The target is excinuclease ABC subunit B from Roseobacteraceae, and the sequence used here may be only one domain of it. The binder is a 94-residue minibinder. Every structure described below is a model, and whether a mutation helps, hurts or leaves binding alone was also judged by computation, not at the bench.

Target sequence: MRLTAAIPLIGLLALSACATPREACIRDAAAPWRSAVSERSRIAQDLARGYTYKTEFRQVERQRWCRSGGGIYPCWTTDTQPVTRRIPVDAEALQARDAELAKAIPALRKAAETDVAQCQATYPEEATPPG

Starting binder: AFRLYFRLLLRRLRRGSRREIRRLKRRIERRASSDHHALFDFAFEIIIAARRGSSRRRRRLYREILSELARYYKDEDNAEMAEEIREMIREMEA

A model of the two together, with the target as the first chain:
Amino acid sequence: MRLTAAIPLIGLLALSACATPREACIRDAAAPWRSAVSERSRIAQDLARGYTYKTEFRQVERQRWCRSGGGIYPCWTTDTQPVTRRIPVDAEALQARDAELAKAIPALRKAAETDVAQCQATYPEEATPPG
Amino acid sequence: AFRLYFRLLLRRLRRGSRREIRRLKRRIERRASSDHHALFDFAFEIIIAARRGSSRRRRRLYREILSELARYYKDEDNAEMAEEIREMIREMEA
């Protein structure tokens, strides 16, 4: 706790750079709109590439040295390893999803603007910090 | 990189009062040191400030900042976010 008490003085520079209450409120208020725009960006990238990425787990056989009866002999184990695979995109589904997002974004933007304005009313910006 | 980009952005802006430019520069630099998504959220603060009766000079400054932000996202190959910021600019002028 004493470390925590000392950290507010030094960490004020770092924590203020990360998230003030005002900034956290605005971030959360804008999140639905930002997520929708970001998803459209990901869809556009997937459509342009023609594939997406999927992590699969494959079992591989690996030779190990096992010890039995004072001797060493080859033995086999099964390991699970993650692999990244390119999966062809379903362009029709992605285009439909993108159209849904495009249709929803104007309302999400307006809702975010309203909520951000409320954040600013709840957490007014303080006087300019000393330089 | 991100802070340098916004420093260059401030160089391109028209002259405002020195106090206003310094204040805006510090706010942008503070946000640029965090997640770049915070810049997107910063665009809302600019739009709301513009609508609260900003002077014509301040509104032009805000428009220039938002235009440079849209160009930043376009240069980052994020056309969707760039277009969304441009739409916000259009709404600010309406």

The site is mostly helical. One target helix offers W33, R34, V37, S38, R40 and S41, and another offers R109, A112, E113, V116, A117 and Q120. Aromatic and aliphatic surface therefore sits among charges of both signs, with E23, E125 and a cluster of arginines around the rim.

In the starting model, the binder's helix 3 supplies F40, D41, F44, E45, I48 and R51. F44 covers W33 and its neighbors, D41 pairs with R34, and R51 pairs with E113. Helix 5 adds E80, M81, E84, M88 and E91, with E84 and E91 both forming salt bridges to R109. Each variant below is compared with the parent, meaning the best design so far.

## A49E and E80V

The first variant carries two mutations. A49, on helix 3, has no steady contact with the target. E80, on helix 5, lies against the target's R40 and S41.

Bottom line on A49E plus E80V: improved binding, by prediction. This variant becomes the parent.

V80 still rests on R40 and S41, while E49 ends up near E125, a like charge that would not be expected to help. One possible reason for the gain is that a small nonpolar side chain gives up less water than a charged one when it sits against the target.

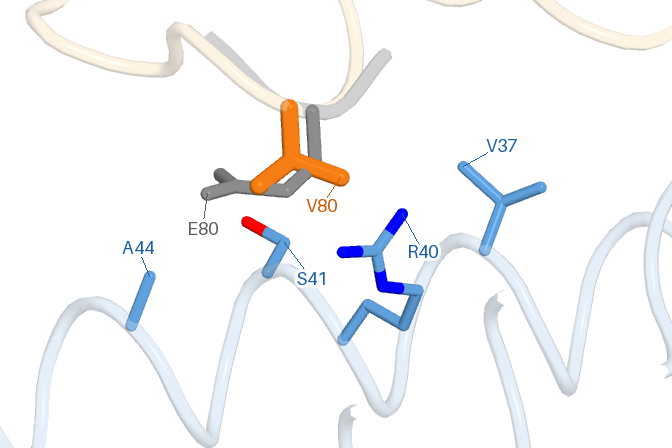
Close-up of E80V near the target's V37, R40, S41 and A44, with the old side chain in gray, the new one in orange and the target's residues in blue. Throughout, dashed lines are the polar contacts of just the one model drawn; the text goes by what most predictions agree on, which may be fewer bonds.

## R15H and I48L

R15 sits in a loop away from the target. I48, on helix 3, nestles against E113 and V116.

The effect of R15H with I48L on binding is predicted to be favorable, and the pair is carried forward.

H15 still touches nothing. L48 now leans on V116 and A117, moving its contact toward purely nonpolar neighbors. Leucine and isoleucine are equal in size and equally greasy, so a better fit of shape is a plausible but unproven reason.

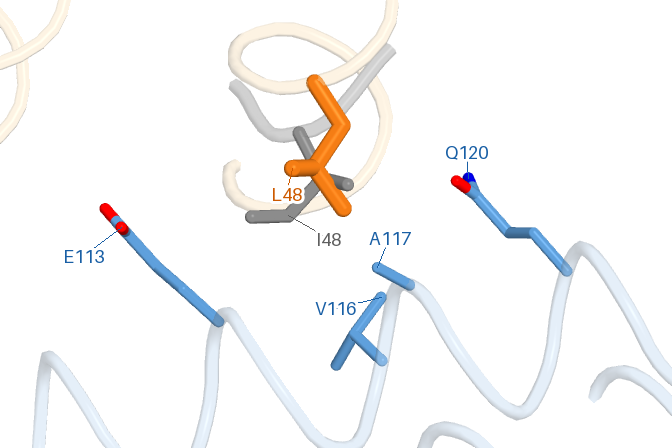
Close-up of I48L beside the target's E113, V116, A117 and Q120.

## R7Y, D41E and I47Y

R7, on helix 1, is remote from the target. On helix 3, D41 holds a salt bridge with R34, and I47 makes no steady contact.

If R7Y, D41E and I47Y were made together, binding of this binder to the target would probably be improved. The triple variant is the new parent.

E41 keeps the salt bridge and also lies along R34. Y47 only grazes R109, and Y7 reaches nothing. Elsewhere, F40 lets go of R34 and E45 loses its salt bridge with R22. Glutamate's longer side chain may suit R34 better, but the three mutations were not separated.

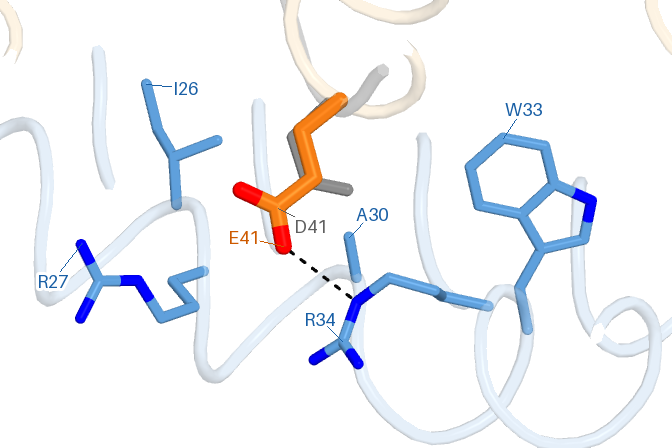
Close-up of D41E with the target's I26, R27, A30, W33 and R34.

## R30E

This variant has a single mutation. R30, on helix 2, forms a salt bridge with the target's E125.

Bottom line on R30E: binding predicted to be unaffected. The parent stays.

E30 loses that salt bridge and comes only loosely near E23, another acid. In the same model, the binder's S33 gains a hydrogen bond to the target's R27, and D35 gains a salt bridge with it. Those new contacts may offset the lost one.

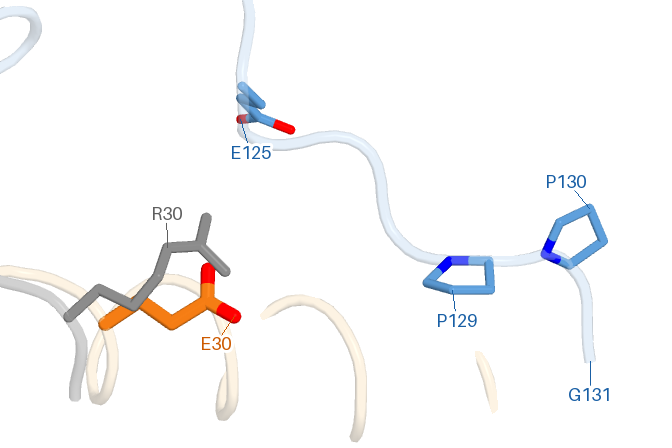
Close-up of R30E near the target's E125, P129, P130 and G131.

## R27E

The binder's own R27, also on helix 2, has no steady contact with the target in the parent.

The effect of R27E on binding is predicted to be neutral, so the parent is kept.

E27 makes no steady contact either. Even a full reversal of charge seems to matter little where the side chain has no partner.

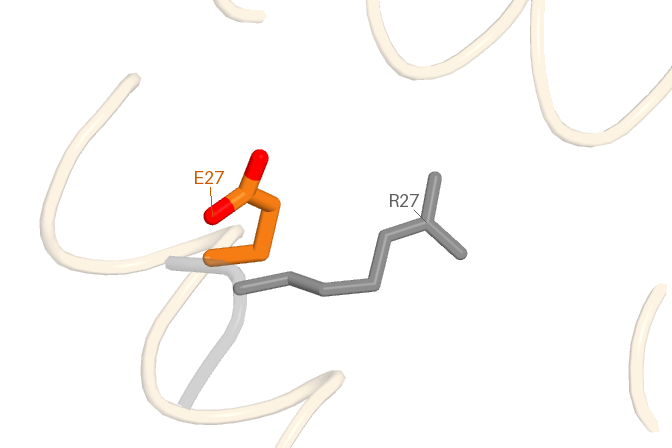
Close-up of R27E, with the old binder laid onto the new pose; no target residue is close enough to be drawn.

## E45K, V80G and E84D

E45 lightly brushes I26. V80 covers R40 and S41. E84, on helix 5, is far busier: it hydrogen-bonds to W33, lies against W33 and V37, and forms a salt bridge with R109.

If E45K, V80G and E84D were made, binding of this binder to the target would probably be badly compromised. The parent stands.

The model no longer places the binder reliably, so there are no new contacts to read. Glycine has no side chain to cover R40 and S41, and aspartate is shorter than glutamate, so both changes may cost contact. Which of the three does the damage is unknown.

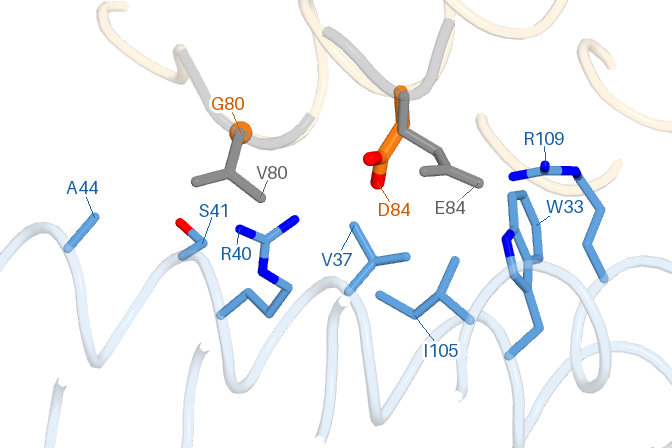
Close-up of E84D and V80G, with the variant laid onto the earlier design's pose, near the target's W33, V37, R40, S41, A44, I105 and R109.

## E41M and M88F

E41 has its salt bridge and its contact along R34. M88, on helix 5, sits against W33.

Bottom line on E41M with M88F: no predicted change in binding. The parent remains.

M41 gives up the salt bridge but settles against A30 and R34. F88 keeps W33 and adds R109. The added nonpolar contact may make up for the lost charge pair.

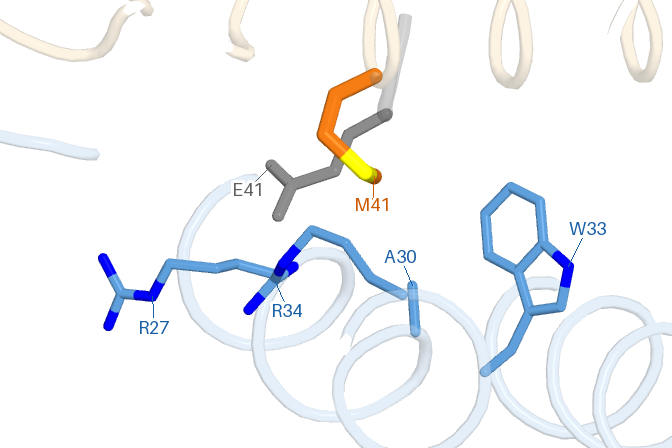
Close-up of E41M near the target's R27, A30, W33 and R34.

## R30K and E41D

Here R30, with its salt bridge to E125, becomes lysine, and E41, paired with R34, returns to aspartate.

The effect of R30K with E41D on binding is predicted to be neutral. The parent is unchanged.

D41 keeps both the salt bridge and the contact with R34. K30 sits only loosely near E23 and E125. Both mutations preserve charge, which fits the flat result.

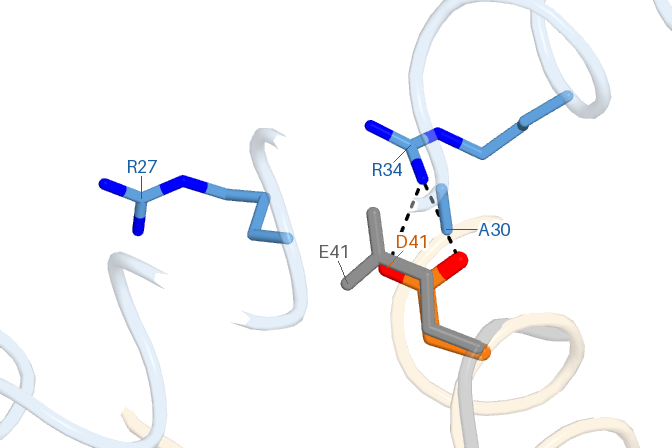
Close-up of E41D near the target's R27, A30 and R34.

## Y47F and M81I

Y47 grazes R109. M81, on helix 5, rests against S38.

If Y47F and M81I were made, binding of this binder to the target would probably be compromised. The parent stays in place.

F47 now leans on E113, and F44 gains A30. I81 loses S38 and only skims V37, while E91 drifts near E113, acid facing acid. Isoleucine is shorter than methionine and may not reach as well, though the pair leaves this unsettled.

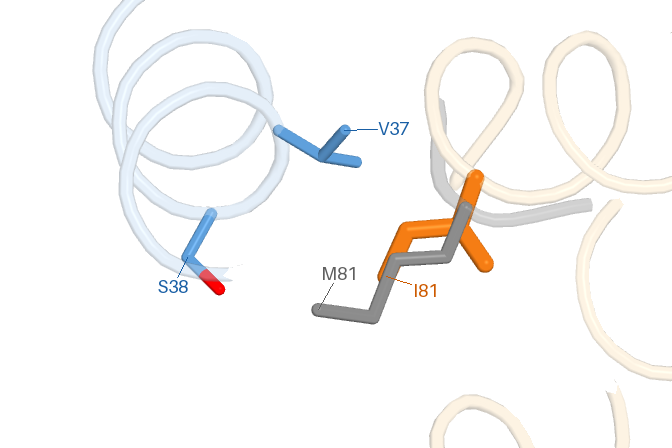
Close-up of M81I near the target's V37 and S38.

## L48Y, E87Q and M88F

L48 lies against E113 and V116, E87 lightly touches R109, and M88 covers W33.

Bottom line on L48Y, E87Q and M88F: much poorer binding, by prediction. The parent is retained.

The contacts do not explain this. Y48 reaches E113, V116, A117 and Q120, more than leucine did, while Q87 and F88 keep their old neighbors. Tyrosine's bulk and polar hydroxyl may suit this spot poorly, but that is only a guess.

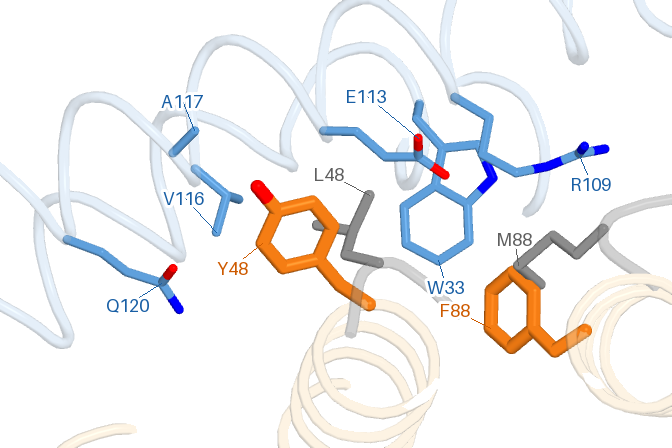
Close-up of L48Y and M88F near the target's W33, R109, E113, V116, A117 and Q120.

## R27Q, R31Y and E41G

The binder's R27 touches nothing, R31 comes loosely near E23, and E41 holds R34.

The effect of R27Q, R31Y and E41G on binding is predicted to be detrimental, and the parent holds.

None of the three new residues makes a steady contact. R30 picks up a salt bridge with E23, and F40 regains R34. Glycine has no side chain with which to hold R34, a likely part of the loss, though the other two mutations may contribute.

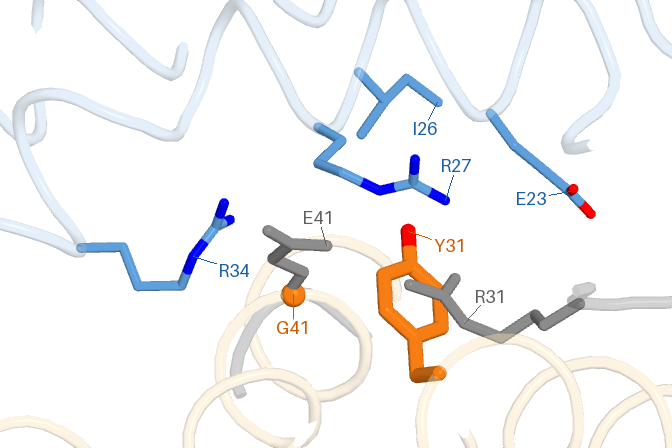
Close-up of E41G and R31Y near the target's E23, I26, R27 and R34.

## R31D and E91K

R31 is again loosely near E23. E91, toward the end of helix 5, forms a salt bridge with R109.

If R31D and E91K were made, binding of this binder to the target would probably be compromised. The parent is not replaced.

D31 touches nothing steadily, and K91 now faces R109 with the same charge. R30 gains a salt bridge with E23, but E49 moves close to E125. Swapping attraction for repulsion at R109 probably contributes, although R31D came along with it.

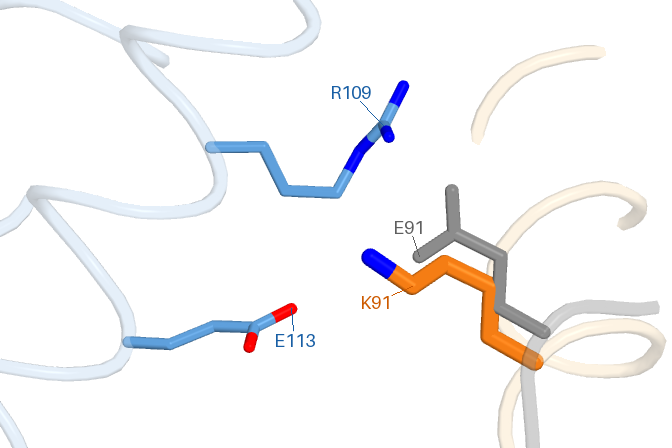
Close-up of E91K near the target's R109 and E113.

## F44I

This is a single mutation at the center of helix 3. F44 touches W33, R109, A112, E113 and V116.

Bottom line on F44I: improved binding, by prediction. It becomes the parent.

I44 itself touches less, only W33 and R34, but the whole binder shifts. Y47 and L48 now reach W33, and R30 forms a salt bridge with E23. In exchange, F40 leaves W33 and M81 leaves S38. The smaller side chain probably lets its neighbors come closer to W33.

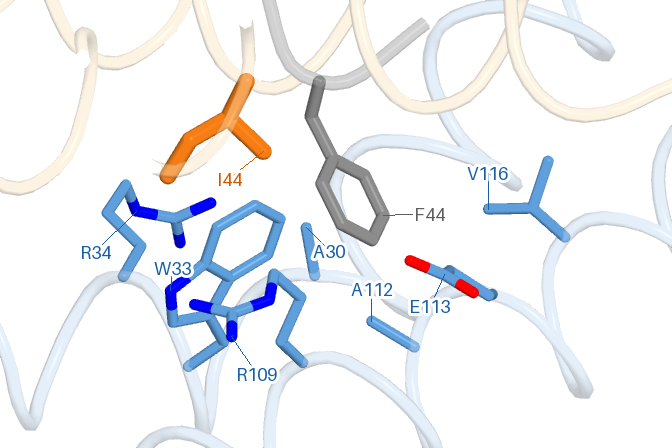
Close-up of F44I near the target's A30, W33, R34, R109, A112, E113 and V116.

## F2I, L4A and E93D

F2 and L4 on helix 1, and E93 near the end of helix 5, all lack steady contact with the target.

The effect of F2I, L4A and E93D on binding is predicted to be neutral. The parent carries on.

The replacements touch nothing either, which fits the result.

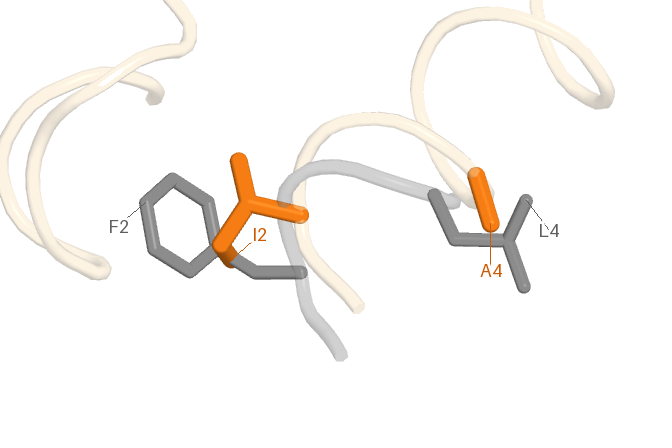
Close-up of F2I and L4A; no target residue is close enough to be drawn.

## R19L, L48W and E84L

R19, on helix 2, is away from the target. L48 now touches W33, A112, E113 and V116. E84 still has its hydrogen bond to W33 and its salt bridge with R109.

If R19L, L48W and E84L were made, binding of this binder to the target would probably be severely compromised. The parent survives.

The model offers no trustworthy placement. Leucine at 84 cannot form a salt bridge with R109, a likely cost, but the much larger tryptophan at 48 could be equally to blame.

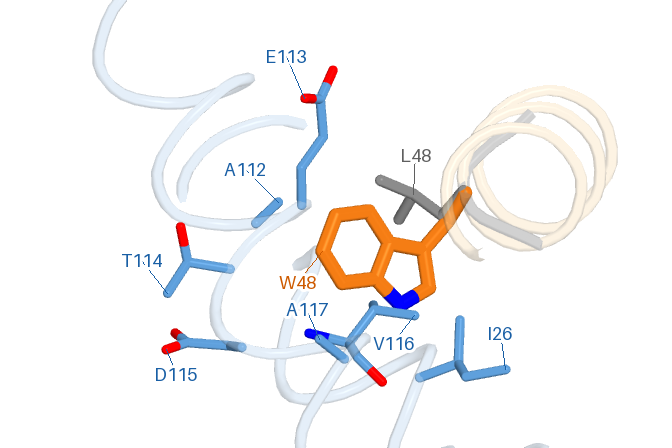
Close-up of L48W, with the variant laid onto the earlier design's pose, near the target's I26, A112, E113, T114, D115, V116 and A117.

## R51K

R51, on helix 3, lies against E113 and forms a salt bridge with it.

Bottom line on R51K: predicted binding unaffected. The parent is kept.

K51 makes only light contact with E113. It still brings a positive charge to an acidic neighbor, which may be enough.

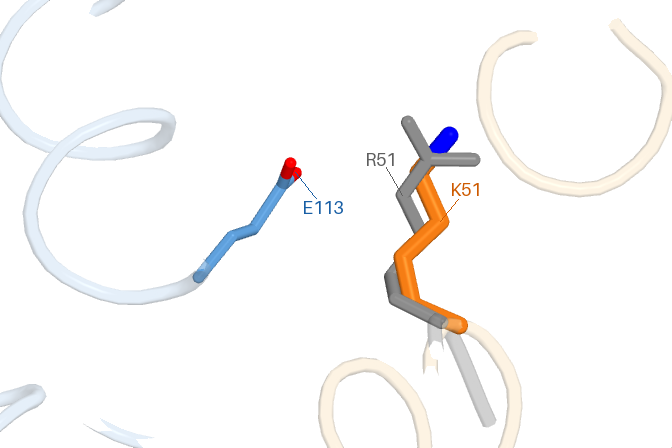
Close-up of R51K near the target's E113.

## E41R, Y47D and M88F

E41 is paired with R34. Y47 touches W33, R109 and E113 and hydrogen-bonds to E113. M88 covers W33.

The effect of E41R, Y47D and M88F on binding is predicted to be strongly detrimental. The parent stays.

Again the binder has no dependable placement. R41 would set a positive charge by R34, and D47 a negative one by E113, so repulsion is a reasonable suspicion. The three cannot be told apart.

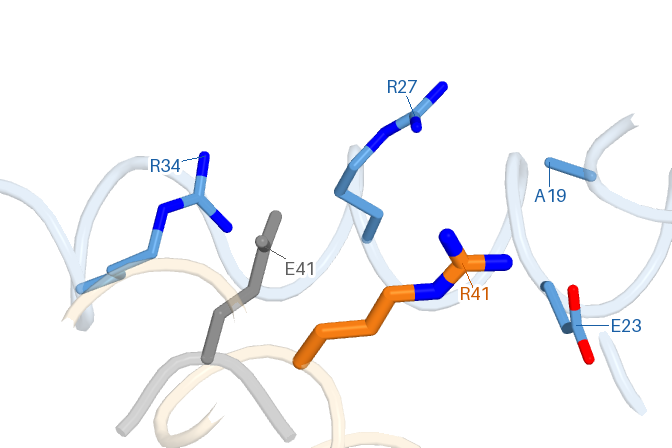
Close-up of E41R, with the variant laid onto the earlier design's pose, near the target's A19, E23, R27 and R34.

## Y47F and R52A

Y47 has the contacts just described. R52, in the loop after helix 3, lies against A117.

If Y47F and R52A were made, binding of this binder to the target would probably be untouched. The parent remains.

F47 loses the hydrogen bond but keeps W33, R109 and E113. A52 shifts to Q120, and E91 comes near E113. The aromatic ring seems to do most of the work at 47.

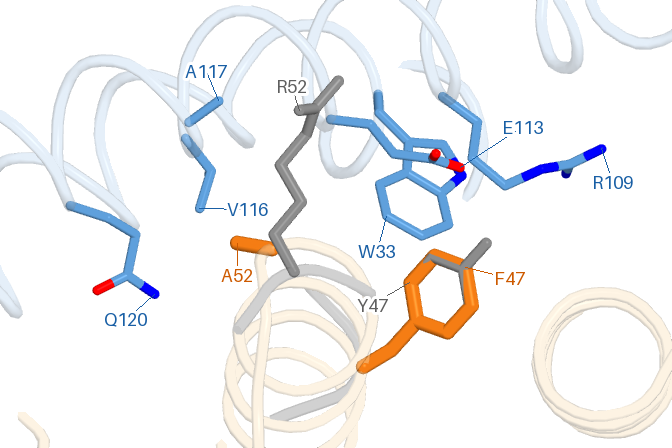
Close-up of Y47F and R52A near the target's W33, R109, E113, V116, A117 and Q120.

## R52G and A70L

R52 rests on A117, while A70, on helix 4, is clear of the target.

Bottom line on R52G with A70L: binding unaffected, by prediction. The parent is not displaced.

G52 just skims Q120, L70 touches nothing, and L48 gains A30. Position 52 appears to carry little of the interface.

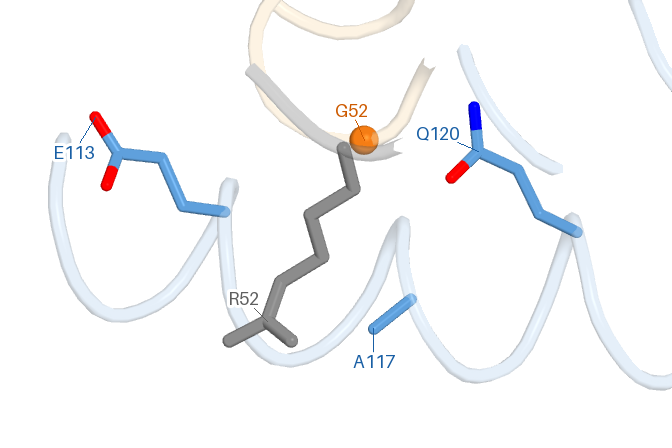
Close-up of R52G near the target's E113, A117 and Q120.

## What this target wants

The best design overall is the F44I variant, which also carries R7Y, R15H, D41E, I47Y, I48L, A49E and E80V. It is predicted to bind far better than the starting design.

Final binder: AFRLYFYLLLRRLRHGSRREIRRLKRRIERRASSDHHALFEFAIEIYLEARRGSSRRRRRLYREILSELARYYKDEDNAVMAEEIREMIREMEA

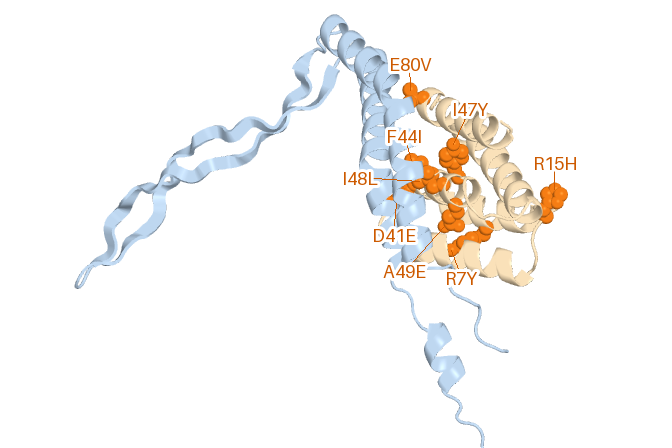
The whole final complex, with the target in pale blue, the binder in pale orange, and the side chains that differ from the start shown as orange spheres.

The predictions favor a helix 3 that meets W33 and the A112 to V116 stretch with modest nonpolar side chains. Isoleucine beats phenylalanine at 44, the clearest lesson because that mutation was tested alone. Leucine serves well at 48, where both variants with a larger aromatic did much worse, though always in company. At 47, an aromatic ring looks useful. Phenylalanine was neutral in one pairing and part of a poorer one in another, and aspartate appeared only in a failing trio.

Charges should be matched to their neighbors. Position 41 faces R34 and suits an acid; methionine was tolerated in a pair, while glycine and arginine appeared only in poorer variants. Glutamate at 84 serves both W33 and R109, and both variants that replaced it did far worse, again with other changes present. An acid at 91 also seems wise opposite R109. At 51, lysine does as well as arginine beside E113.

On helix 5, valine at 80 is a sound choice and glycine a doubtful one. Methionine at 88 is safe against W33, while phenylalanine there gave mixed results in mixed company. Positions 30 and 52 look forgiving, as do those far from the target. The main things to avoid are bulk at 44 and 48, and like charges facing R34, R109 or E113.